Editing a minibinder against a bacterial peroxiredoxin

The target was a bacterial thioredoxin-dependent peroxiredoxin, an enzyme that reduces peroxides.

Target sequence: MTPETVRPPAVGTIAPDFTLQSTIGEPVTLSSFRGYTNVLVAFFPLAFSSTCTAELCDMGTEFDQFVGRGAKLLPVSVDSTYSLVEYKKKYNMPFEMLSDFKREASRAYGVLIEDRFYSNRAYFLVDKNGIVRWSHIEDNPGVKRGNRELLVAIDGLE

Starting design: DEWFEKKLKKYPNAVFDFDEEKDEGEISFFDKDLNLKEIATVSRKDFLKYYLQYGKEMEKEWLAQ

The 65-residue binder engaged the target mainly through its second helix and first strand. On the helix, Phe47 lay against target Tyr82, Tyr51 hydrogen-bonded to target Asp79, and Tyr54, Met58 and Trp62 gathered around target Leu46. Binder Glu59 hydrogen-bonded to target Ser50 and Thr51, and binder Glu61 formed a salt bridge with target Arg116. On the strand, Val15 and Asp17 met target Phe101. All structures and effects on binding here were informed estimates from computation, and none was measured. Each variant was made from the template, the best design up to that point, and compared with it.

1. Valine 15 to methionine with glutamate 59 to aspartate was predicted to impair binding. The variant could not be placed reliably, so what became of the strand's contact with target Phe101 and the helix's bonds to target Ser50 and Thr51 was unknown. Neither edit could be singled out.

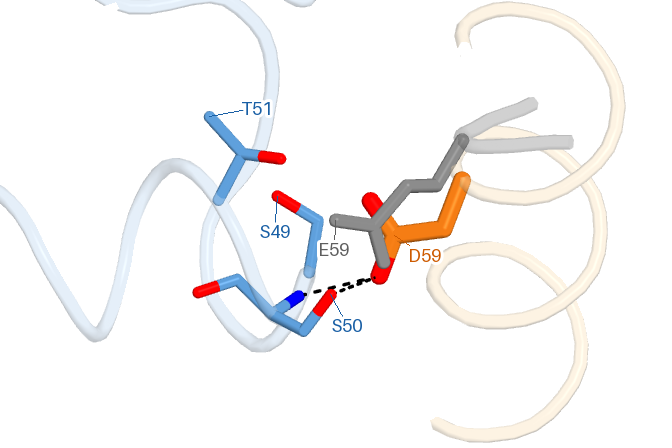
Glutamate 59 to aspartate near target Ser49, Ser50 and Thr51, with the old side chain gray, the new one orange and target residues blue. Here and below, any dashes link polar atoms that lie close in one sampled model; a bond that most other predictions lack is treated as absent in the text.

2. With glutamate 20 to phenylalanine and tyrosine 54 to methionine, predicted affinity decreased. In a binder loop, Phe20 settled against target Tyr82, which the glutamate had only grazed. Met54 still reached target Leu46, though a flexible chain may cover it less well than a ring. Binder Pro12 also lost its backbone hydrogen bond to target Arg116.

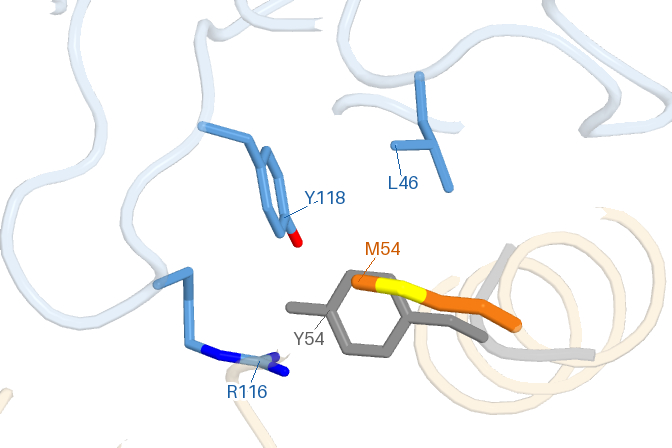
Tyrosine 54 to methionine beside target Leu46, Arg116 and Tyr118.

3. Methionine 58 to leucine was predicted to be beneficial. Both side chains touched target Leu46 and Tyr118 from the second helix, but leucine has less freedom to lose on burial and may have fitted this hydrophobic patch more snugly. Binder Tyr51 also gained contact with target Leu46. This variant became the template.

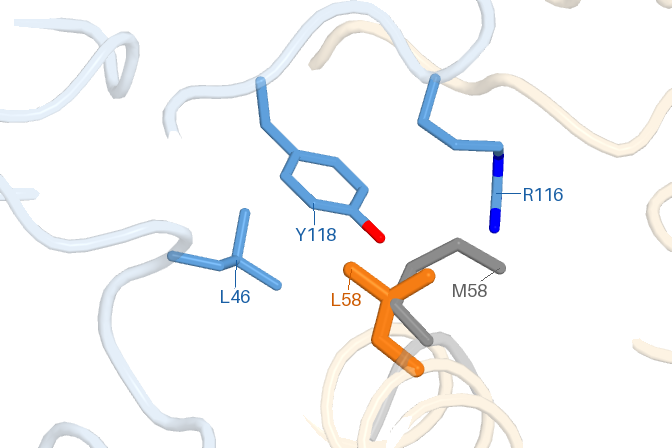
Methionine 58 to leucine beside target Leu46, Arg116 and Tyr118.

4. Leucine 48 to valine with leucine 58 to methionine was predicted to be strongly damaging. No dependable pose emerged. Binder Leu48 had rested against target Glu86, and valine is shorter and less suited to a helix. Since the starting design had accommodated Met58, the valine was the likelier cause of so large a drop.

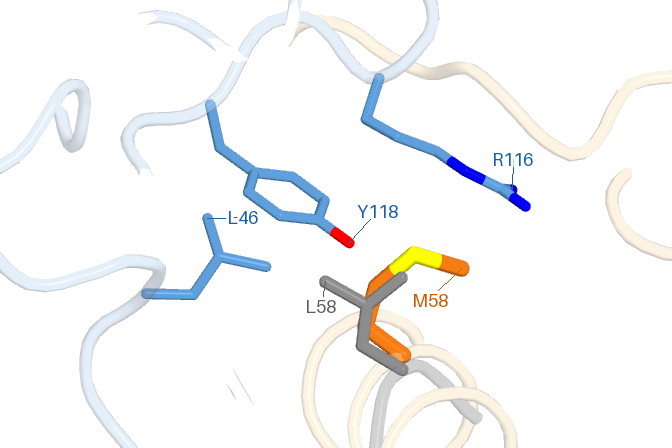
Leucine 58 to methionine near target Leu46, Arg116 and Tyr118.

5. Glutamate 20 to proline and leucine 34 to lysine were together predicted to impair binding severely. These binder loop positions had touched target Tyr82 and target Asp115 and Phe117, respectively, but the new arrangement was uncertain. Proline may have strained its loop, or lysine may have been unwelcome near target Arg116.

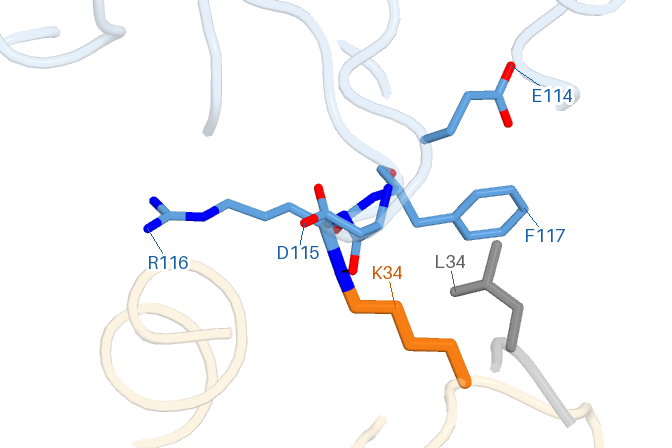
Leucine 34 to lysine near target Glu114, Asp115, Arg116 and Phe117.

6. The variant carrying glutamate 20 to glutamine and glutamate 61 to arginine was predicted to bind far worse. Its placement was unreliable. Glutamine was a mild change beside target Tyr82, whereas arginine put a positive charge where binder Glu61 had paired with target Arg116. Repulsion was a plausible explanation, though the edit was not tested alone.

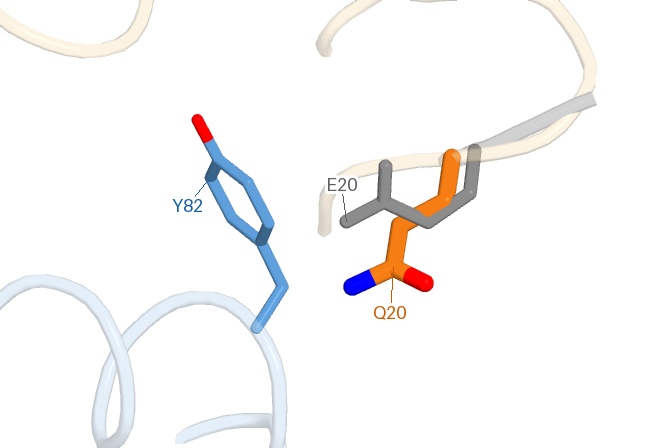
Glutamate 20 to glutamine beside target Tyr82, with the variant laid onto the earlier design's pose.

7. Asparagine 13 to tryptophan with aspartate 17 to tyrosine, both in the first strand, was predicted to be deleterious. Trp13 kept a hydrogen bond to the backbone of target Asp115, and Tyr17 still met target Phe101. However, binder positions 12 and 13 both lost their hydrogen bonds to target Arg116, suggesting that aromatic bulk was a poor trade for polar pairing.

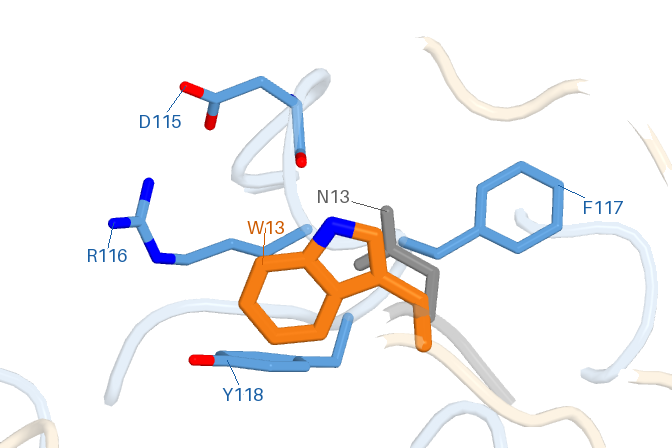
Asparagine 13 to tryptophan beside target Asp115, Arg116, Phe117 and Tyr118.

8. Predicted affinity increased greatly with phenylalanine 18 to methionine and glycine 55 to serine. Met18 preserved the strand's contact with target Tyr82. On the helix, Ser55 rested against target Ser49, which glycine had scarcely reached, and binder Glu59 added hydrogen bonds to target Ser49 and the Ser50 backbone. Serine may have filled a small gap and steadied the helix, although the credit could not be divided. Both edits entered the template.

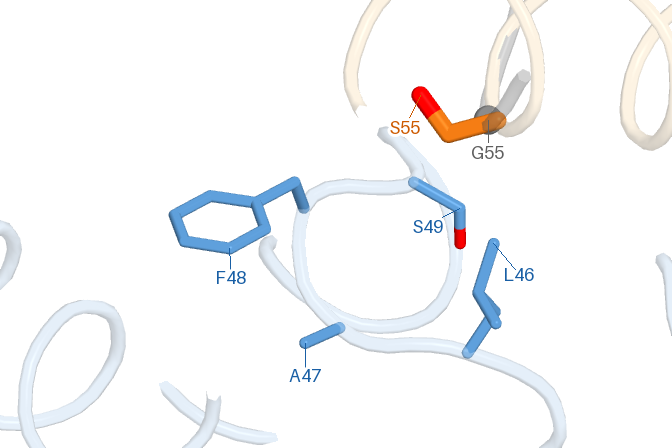
Glycine 55 to serine beside target Leu46, Ala47, Phe48 and Ser49.

9. Arginine 44 to leucine with leucine 58 to valine, both on the second helix, was predicted to be highly deleterious. Leu44 touched target Tyr82 but could not hydrogen-bond to it as arginine had. Val58 still met target Leu46 and Tyr118, perhaps filling that space less fully. Binder Tyr51 also lost its contact with target Leu46 and its bond to target Ser83.

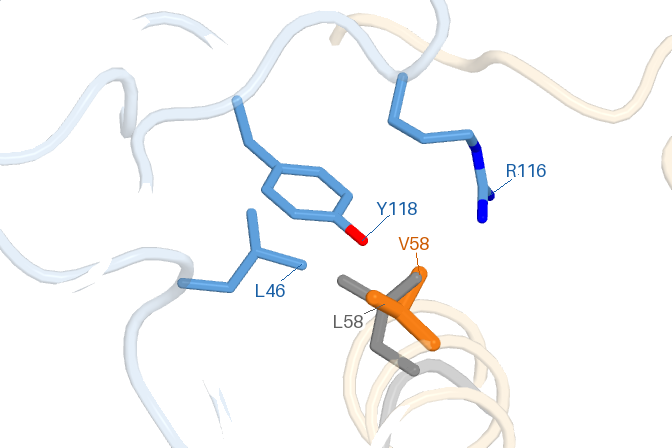
Leucine 58 to valine beside target Leu46, Arg116 and Tyr118.

10. Phenylalanine 47 to leucine and tyrosine 51 to phenylalanine were predicted to impair binding greatly. Leu47 remained against target Tyr82, and Phe51 against target Leu46 and Phe48. Without the hydroxyl, however, the hydrogen bonds to target Asp79 and Ser83 disappeared, possibly leaving those polar groups covered but unpaired. Binder Arg44 lost its bond to target Tyr82 too.

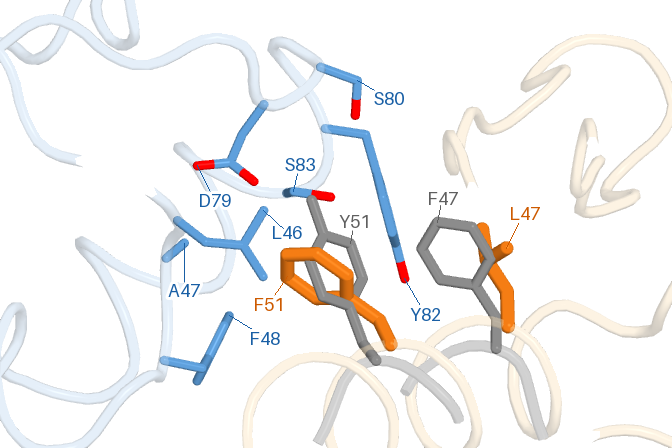
Tyrosine 51 to phenylalanine and phenylalanine 47 to leucine among target Leu46, Phe48, Asp79, Tyr82 and Ser83.

11. Glutamate 59 to glutamine was predicted to be neutral, and the template was retained. The amide gave up side-chain hydrogen bonds to target Ser49 and Ser50 but kept those to Thr51 and to the backbone of Ser50 and Thr51. Accepting hydrogen bonds here apparently mattered more than carrying a charge.

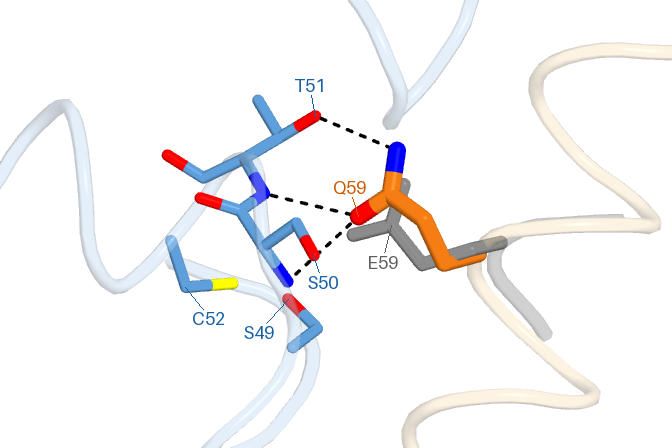
Glutamate 59 to glutamine beside target Ser49, Ser50, Thr51 and Cys52.

12. Aspartate 17 to glutamate with tyrosine 51 to tryptophan was predicted to be very damaging. No trustworthy pose was found. The first edit merely lengthened an acid beside target Phe101. The second seemed more disruptive, since tryptophan is bulkier and lacks the hydroxyl that had bonded to target Asp79 and Ser83.

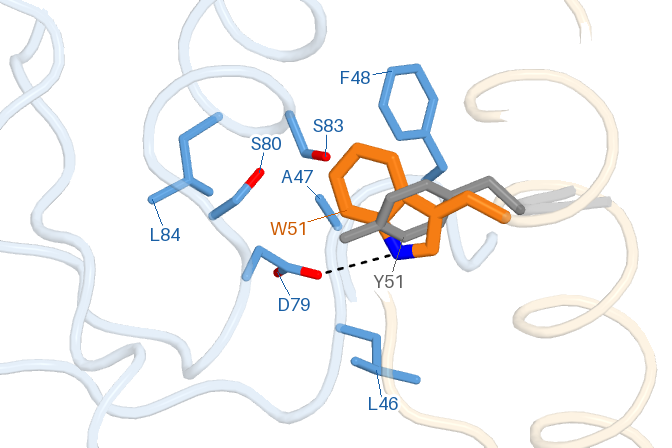
Tyrosine 51 to tryptophan near target Leu46, Phe48, Asp79 and Ser83.

13. With phenylalanine 16 to tyrosine and serine 55 to proline, predicted affinity decreased sharply. Tyr16, on the strand, only brushed the target, as phenylalanine had. Pro55 touched target Leu46 and Ser49, but the binder shifted, and its Pro12 and Asn13 lost their hydrogen bonds to target Arg116. Proline may have distorted the helix by breaking its backbone hydrogen bonding.

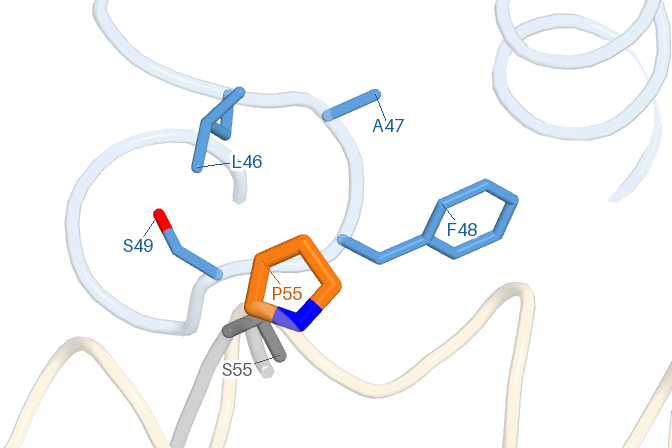
Serine 55 to proline beside target Leu46, Ala47, Phe48 and Ser49.

14. Leucine 34 to asparagine with glutamate 59 to aspartate was predicted to improve binding. Asn34 stayed against target Phe117 and added a hydrogen bond to the backbone of target Glu114, which leucine's side chain could not make. Asp59 kept the bonds to target Ser49, Ser50 and Thr51, while binder Ser55 gained one to the backbone of target Phe48. Aspartate's poor showing in variant 1 may therefore have reflected Met15 or the earlier template. Both edits were carried forward.

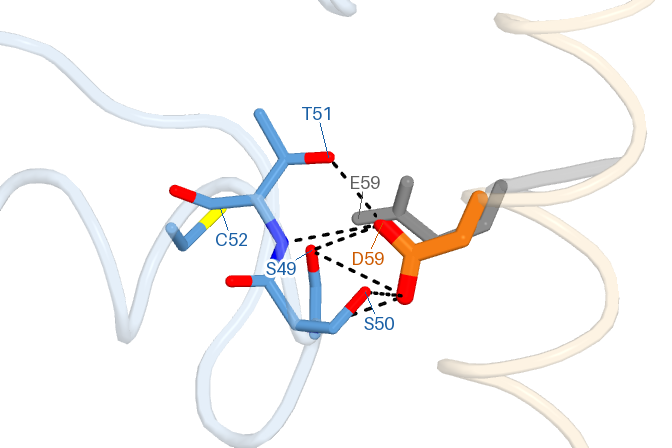
Glutamate 59 to aspartate beside target Ser49, Ser50, Thr51 and Cys52.

15. The variant with glutamate 20 to leucine and arginine 44 to glutamine was predicted to bind worse. Leu20 still touched target Tyr82, and Gln44 still hydrogen-bonded to it. The contacts did not explain the decline.

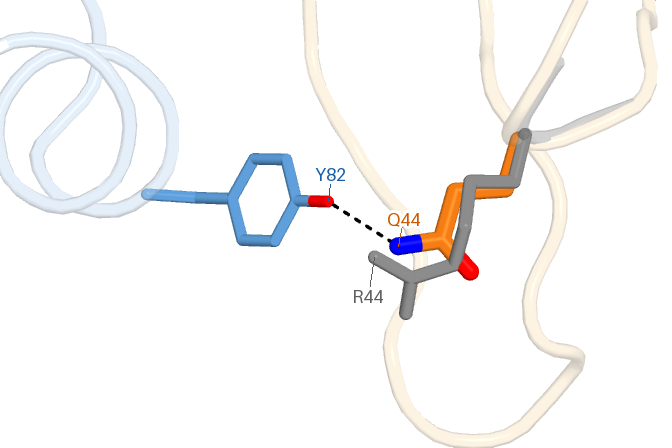
Arginine 44 to glutamine beside target Tyr82.

16. Leucine 52 to lysine with leucine 58 to methionine was predicted to be strongly deleterious. Lys52 maintained the helix's contact with target Phe48 but brought a positive charge close to target Lys90. Met58 still met target Leu46 and Tyr118, while binder Tyr51 lost contact with that leucine. Repulsion probably compounded the reversal of a favorable edit.

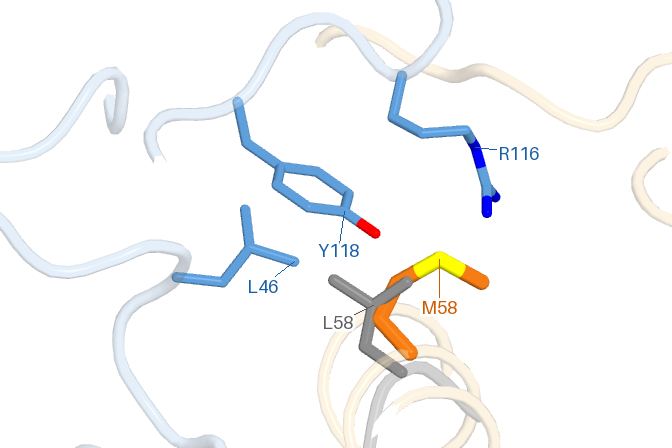
Leucine 58 to methionine beside target Leu46, Arg116 and Tyr118.

Variant 14 was the best overall, combining Met18, Asn34, Ser55, Leu58 and Asp59. Its interface was modelled with confidence, and it was predicted to bind far better than the starting design.

Final design: DEWFEKKLKKYPNAVFDMDEEKDEGEISFFDKDNNLKEIATVSRKDFLKYYLQYSKELDKEWLAQ

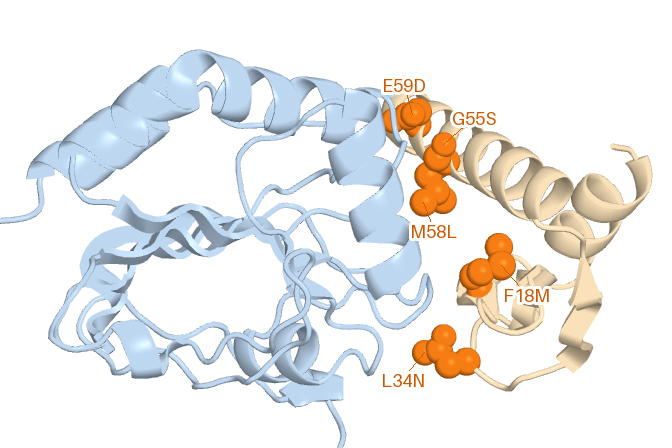
The final complex, with the target pale blue, the binder pale orange and side chains that differ from the start as orange spheres.

The predictions favored a helix laid along the target segment from Pro45 to Thr51. Binder Leu58 suited target Leu46 and Tyr118, flanked by the binder's aromatic Tyr54 and Trp62. Binder position 51 appeared to need tyrosine, with its ring against target Leu46 and Phe48 and its hydroxyl bonded to target Asp79 and Ser83. Small, polar serine fitted binder position 55, and a hydrogen-bond acceptor, acid or amide, fitted position 59 opposite target Ser50 and Thr51.

Around that core, the favored design placed Met18, Phe47 and Arg44 against target Tyr82, and Val15 and Phe30 against target Phe117. It met the target loop from Glu114 to Arg116 with polar Asn13, Asn34 and Glu61. The predictions argued against positive charges facing target Arg116 or Lys90, proline within the contact helix, and trading hydrogen bonds for hydrophobic bulk. Most of these preferences were inferred from paired edits; only Leu58 and Gln59 were tested alone.